Substitutions in a nanobody against an Actinomycetota thioesterase domain

Target, from a thioesterase domain-containing protein: MTADSYLATTELGPFATKLGIAVQEVGPTRCVATMPVEGNTQPLGILHGGANAALAETAGSLAGRAQALAVGASAAVGVDLSVTHHRAARSGQLTATATAAHLGRTIATYDITIVDDAGRRTASARLTLLLLTGTR

Starting nanobody: QVQLVESGGGLVQPGGSLRLSCVDSRSSFKININNWYRQAPGKERELVAALFSSGETVYADSVKGRFTISRDNAKNTVYLQMRDLKPEDTAVYYCNLIIIRSNGKSPWGQGTQVTVSS

Folding the sequences together gives this model.
Amino acid sequence: MTADSYLATTELGPFATKLGIAVQEVGPTRCVATMPVEGNTQPLGILHGGANAALAETAGSLAGRAQALAVGASAAVGVDLSVTHHRAARSGQLTATATAAHLGRTIATYDITIVDDAGRRTASARLTLLLLTGTR
Amino acid sequence: QVQLVESGGGLVQPGGSLRLSCVDSRSSFKININNWYRQAPGKERELVAALFSSGETVYADSVKGRFTISRDNAKNTVYLQMRDLKPEDTAVYYCNLIIIRSNGKSPWGQGTQVTVSS
Repeated sequence: MTADSYLATTELGPFATKLGIAVQEVGPTRCVATMPVEGNTQPLGILHGGANAALAETAGSLAGRAQALAVGASAAVGVDLSVTHHRAARSGQLTATATAAHLGRTIATYDITIVDDAGRRTASARLTLLLLTGTR
Repeated sequence: QVQLVESGGGLVQPGGSLRLSCVDSRSSFKININNWYRQAPGKERELVAALFSSGETVYADSVKGRFTISRDNAKNTVYLQMRDLKPEDTAVYYCNLIIIRSNGKSPWGQGTQVTVSS
């Protein structure tokens, strides 16, 4: 497997697209992504906790892919995600900011903060990724 | 789809400088990663420099401190400023675009030859 085999289309993929996730900024130390509350609610009308997790995973994984490119790895795969939900969201847009906590050649760890439109923190997460080297 | 055109190569003496340009009239650069690669005869193509949408840059160890990648969004142009060139920098240089969101990349163009010789 080469670095080129990790490359594909211009889309985030069907799951992130289904959630309405949009990327604002990406690099090895930082990724900013957004997601609407609408369409992602649980039966009581608040944001599904799994949607928070999906947003956090997406932001952290994009930063991890950037780190993989930076160190010549062929892939970045998630190995641990922890999410704490602090505040319910009922409307508007959520913004996740992934920030590097550790950037190694084989392990990358990101802290993710999710905020609502008022700037209030609604969730905190940490994502650890394994950076894989492939054959050629 | 994306059509990147490299230019600015040439013959230069050791210690000299060149600035390569990469033009893409059809693509947005905002979220994409802009890269320079090179390929010397008999060797595999290698990453030289990357510029992320965050503004962060990455360089191959062999060129750190000598090469600078930059972007002019008004001109849809990405540059590779090469200083203190060495014979080991002799290669065909290619730019490409990597769409980190989907792991997509632009097709390789013809590249631009850089030859460092005394």

The nanobody's CDR2 lies along a target strand and loop (V23 to T29) and reaches a helix bearing A66, L69 and A70. CDR3 meets that helix and the target's T9 to L12 stretch. Numbering is sequential along each chain, not by an antibody scheme. All structures and binding effects here are computed, not measured. Each trial is compared with the parent, the best design so far.

Trial 1 is F52I/N103M. In CDR2, F52 rests against target G27, P28, A66 and L69, while CDR3's N103 touches target R65. The pair is computed to be highly unfavorable. No reliable pose emerges, perhaps because isoleucine cannot span loop and helix as the ring does.

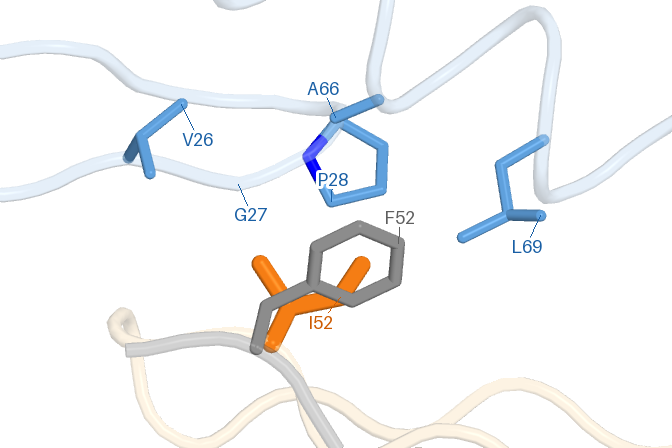
F52I overlaid on the parent's pose near target G27, P28, A66 and L69, with the old side chain gray, the new orange and target residues blue. The close-ups each come from a single predicted structure, whose polar contacts are dashed; some don't hold up in repeat predictions, and the text doesn't count them.

Trial 2 is E56N/S102I. E56 lies along target G27 to T29 and hydrogen bonds to T29; S102 contacts target T9 to E11, bonding to the T9 backbone. The change is predicted to be harmless, with no real gain. The pose shifts and I102 has no lasting contact, but N56 keeps a bond to target T29, suggesting that a neutral polar group can serve there.

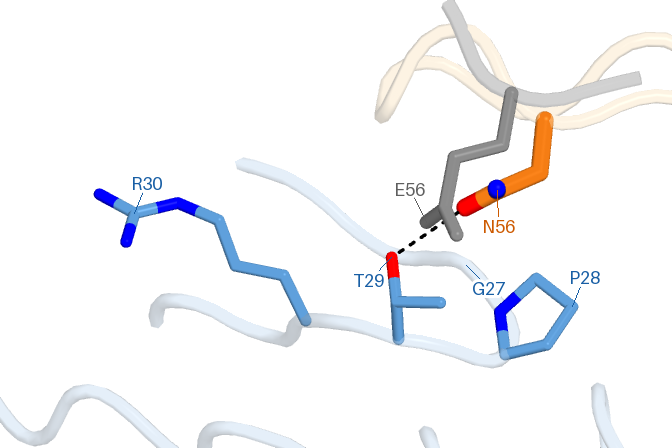
E56N beside target G27 to R30.

Trial 3, F52R/G104P, replaces the ring between the target's loop and helix, plus a CDR3 glycine grazing target T9. The calculation strongly disfavors it. No binding mode is clear; a charge probably suits that nonpolar patch poorly, and proline may constrain CDR3.

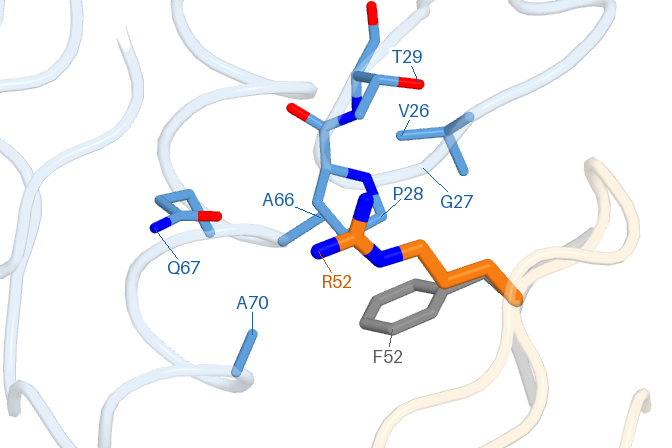
F52R overlaid on the parent's pose near target P28, A66 and A70.

Trial 4 is S54G/R101W/G104R. S54 pairs backbones with target V26, R101 touches target L12 and V23 and bonds to R65, and G104 grazes target T9. Predicted binding is about unchanged. In a shifted pose, W101 meets target E11, L12 and L62, and R104 forms a salt bridge with E11, but G54 only skims the strand. Gains and losses may cancel.

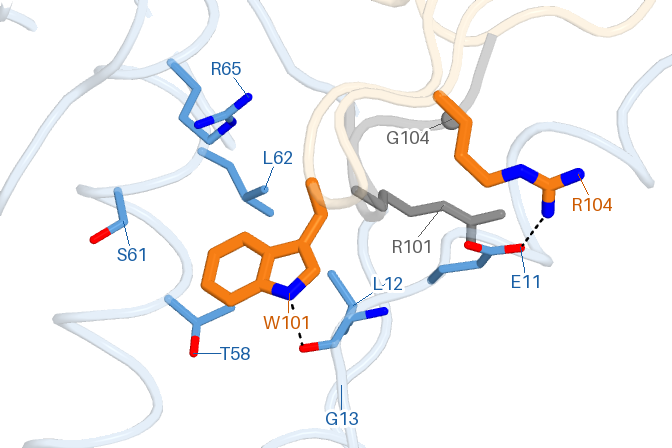
R101W and G104R near target E11, L12, L62 and R65.

Trial 5, F52L/I98L/N103Q, alters the ring again, along with I98 on target L69 and N103 on target R65. This is expected to be a much weaker binder. Despite the conservative chemistry, no dependable pose is found, hinting that position 52 needs shape as well as hydrophobicity.

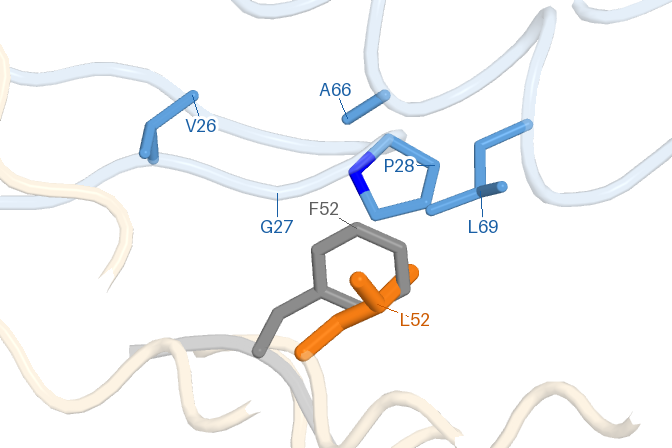
F52L near target G27, P28, A66 and L69.

Trial 6, F52R/G104S, changes the ring on target P28 and A66 and the glycine near target T9. It is predicted to be very harmful. The pose is again unresolved, and without proline this time, suspicion falls more firmly on R52.

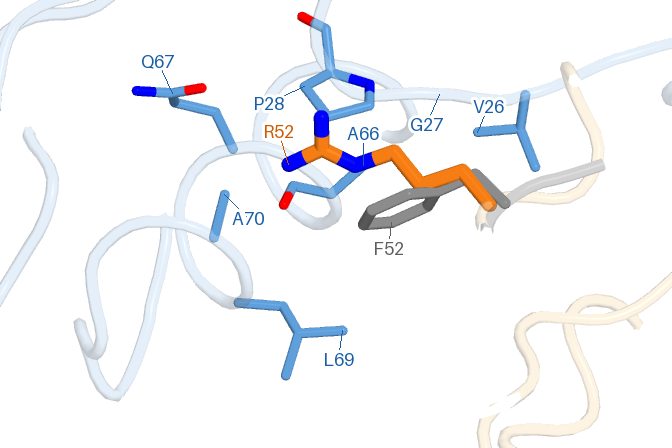
F52R overlaid on the parent's pose near target P28, A66 and L69.

Trial 7 is S53L/S102D. S53 makes two kinds of hydrogen bond to the target V26 backbone, and S102 bonds to target T9. The calculation disfavors the pair. The pose moves, L53 keeps only the backbone pairing, and D102 has no stable contact. Since trial 2 tolerated losing the S102 contacts, the missing hydroxyl at 53 is a plausible cause.

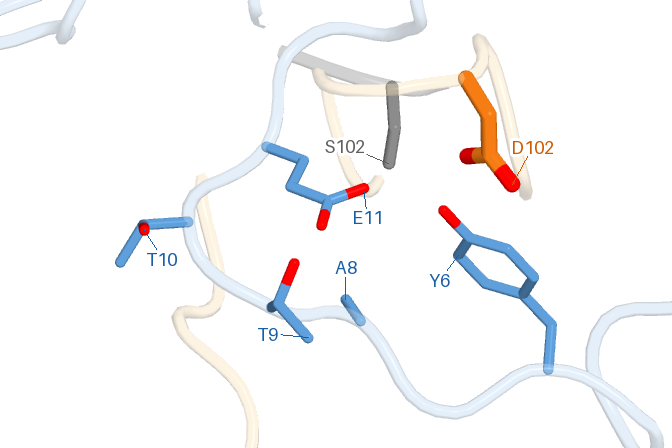
S102D near target T9, T10 and E11.

Trial 8 is S53Y/I100M/N103R. S53 bonds to target V26, I100 nestles against target V26, R65 and A66, and N103 touches R65. The set is computed to be strongly unfavorable. Y53 leans on target E25 instead, and M100 and R103 disengage as the pose shifts. Losing strand bonds and CDR3 packing together probably explains the large drop.

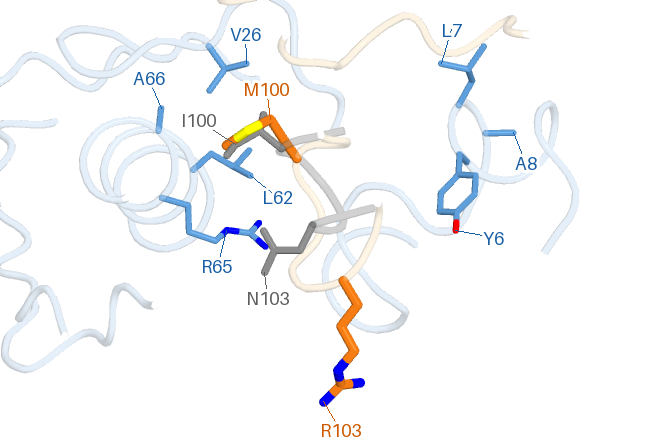
I100M and N103R near target V26, L62, R65 and A66.

Trial 9, S53L/S102R, revisits the serines bonded to target V26 and T9. A weaker binder is expected. The nanobody repositions, with L53 against target E25 and R102 making no consistent contact. Opposite charges at 102 fare alike, which again suggests L53 is the problem.

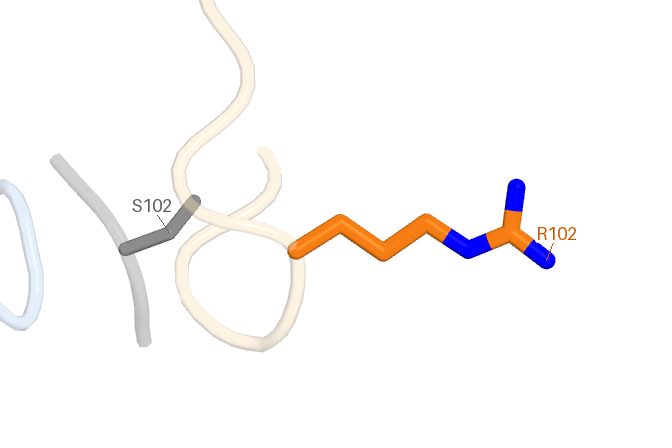
S102R with the old binder overlaid on the new pose, and no target residue near enough to draw.

Trial 10 is K30R/I31V, in CDR1. K30 has no regular target contact, and I31 touches target V23. The pair is computed to be favorable and becomes the parent. Neither new side chain holds a contact, but the pose shifts: I33 moves from target L69 to Y6, Y37 reaches target A3, and F52 adds target V26. These contacts do not clearly explain the gain.

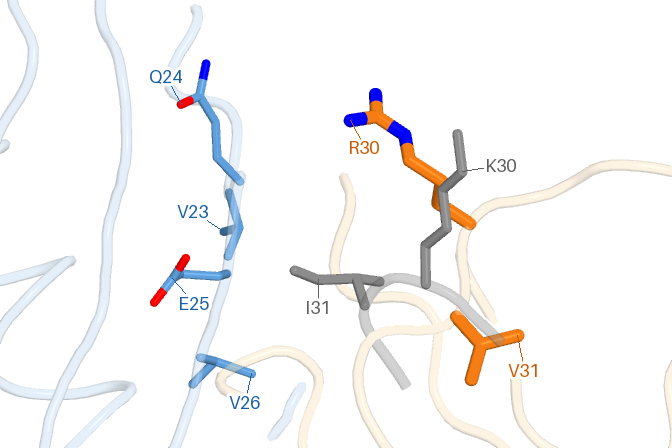
K30R and I31V near target V23 to V26.

Trial 11 is N32D/I99P/N103G. In the new parent, N32 brushes target V23 and V26, while I99 and N103 lack steady partners. The combination is predicted to be harmful. The pose changes, D32 loses touch, and P99 and G103 only graze target T10. Proline and glycine may alter the shape of CDR3.

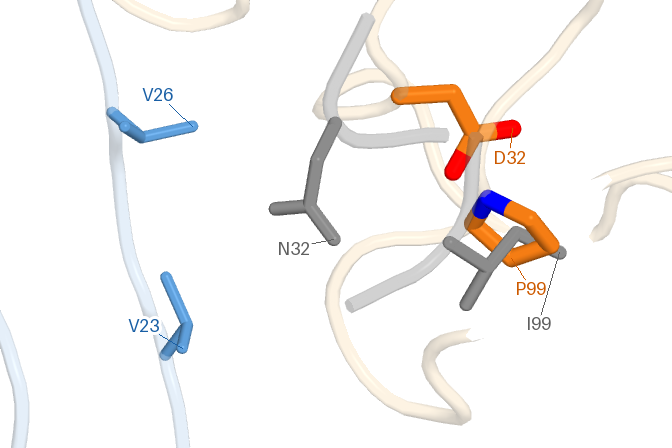
N32D and I99P near target V23 and V26.

Trial 12 is S54H/V58I. S54 hydrogen bonds to the target V26 backbone, and V58 sits on target A70. Both grow larger, and the calculation disfavors the result. H54 contacts target E25 and G27, and I58 adds target L69, but positions 53 and 54 both lose their backbone pairing with V26. Extra packing apparently cannot replace it.

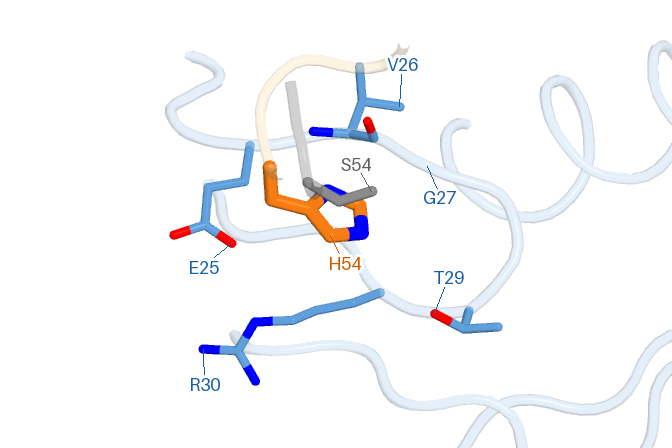
S54H near target E25, V26 and G27.

Trial 13 is E56K/K105R/S106A. E56 bonds to target T29, while CDR3's K105 and S106 skim target E11 and L7, respectively. This variant is expected to be a far weaker binder. It has no trustworthy pose. The charge reversal is the likeliest cause, since lysine cannot accept hydrogen bonds as glutamate and asparagine can.

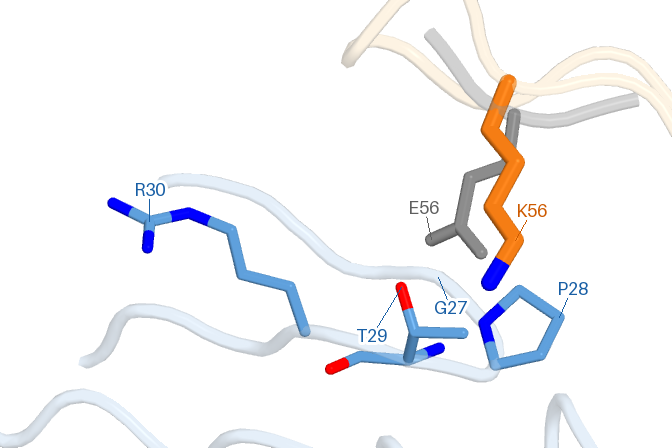
E56K overlaid on the parent's pose near target G27 to R30.

Trial 14 is V58A/I99R/R101T. V58 rests on target A70, I99 has no settled contact, and R101 just reaches target L12. The set is predicted to be helpful and is carried forward into the parent. In a shifted pose, A58 still touches target A70, R99 remains unengaged, and T101 pairs backbones with target L12. That new bond may anchor CDR3, though no substitution is tested alone.

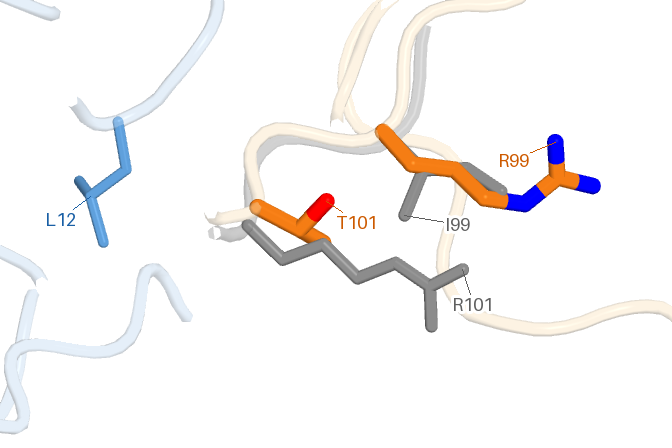
R101T and I99R near target L12.

Trial 15 is S54D/S102V/K105D. S54 touches target E25 and pairs with V26, S102 now lies on target T17, and K105 grazes target E11. The change is computed to be unfavorable. The pose moves; V102 stays on target T17 and D105 bonds to target T10. D54 trades target V26 for bonds to T29 and R30, while E56 loses its T29 bonds, so the two acids may compete.

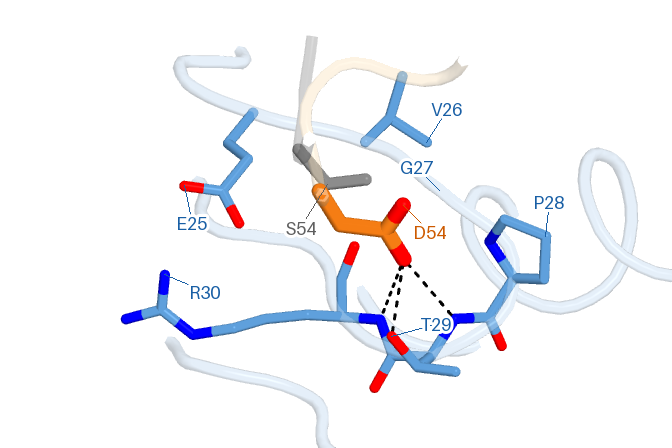
S54D near target V26, T29 and R30.

Trial 16 is S53T/I98P/I100P. S53 bonds to target V26, I98 touches target T10, and I100 fits against target L12, V23 and L62. The calculation disfavors this variant. The pose shifts and T53 preserves the V26 bonds, but neither proline holds a contact, so lost CDR3 packing is the likelier cause.

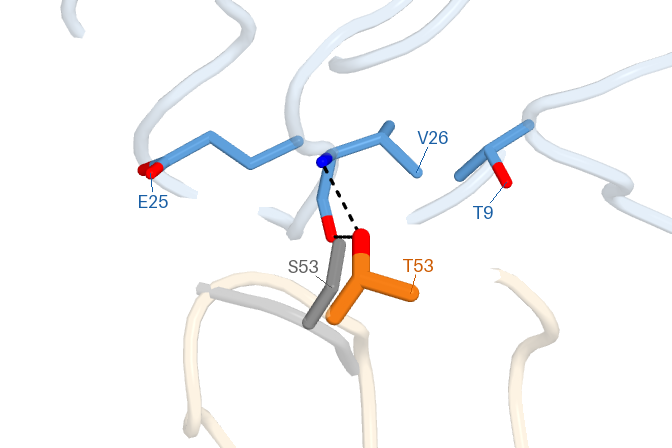
S53T near target E25 and V26.

The best design comes from trial 14 and carries K30R/I31V/V58A/I99R/R101T. It has a confidently modelled interface and is expected to be a much stronger binder than the start.

Final nanobody: QVQLVESGGGLVQPGGSLRLSCVDSRSSFRVNINNWYRQAPGKERELVAALFSSGETAYADSVKGRFTISRDNAKNTVYLQMRDLKPEDTAVYYCNLIRITSNGKSPWGQGTQVTVSS

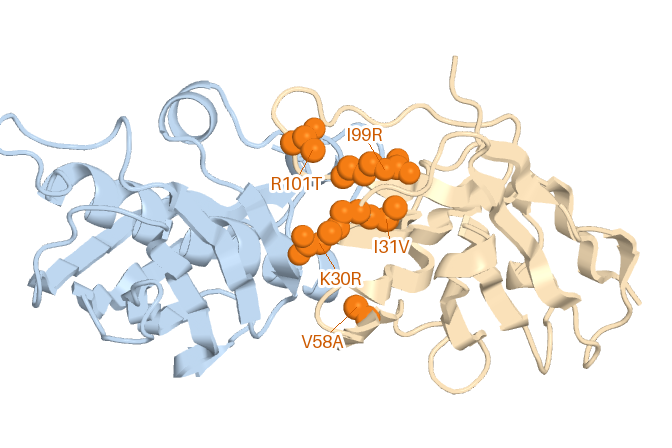
The final complex, with the target pale blue, the nanobody pale orange and substituted side chains as orange spheres.

For this target, the predictions favor a CDR2 that follows the strand and loop closely. That means phenylalanine at 52 against target G27, P28, A66 and L69, small residues at 53 and 54 bonding to the V26 backbone, and a hydrogen bond acceptor at 56 for T29. Alanine at 58 suffices on target A70. In CDR3, they favor isoleucines at 98 on target T10 and at 100 on target L12, V23 and L62, with threonine at 101 pairing with the L12 backbone. In the final model, the nanobody's R30 also bonds to the target Q24 backbone.

The predictions argue against replacing F52, bulk at 53, histidine or aspartate at 54, lysine at 56, and prolines in CDR3. Every trial changes several residues, so these assignments are inferences, best supported at positions 52 and 53.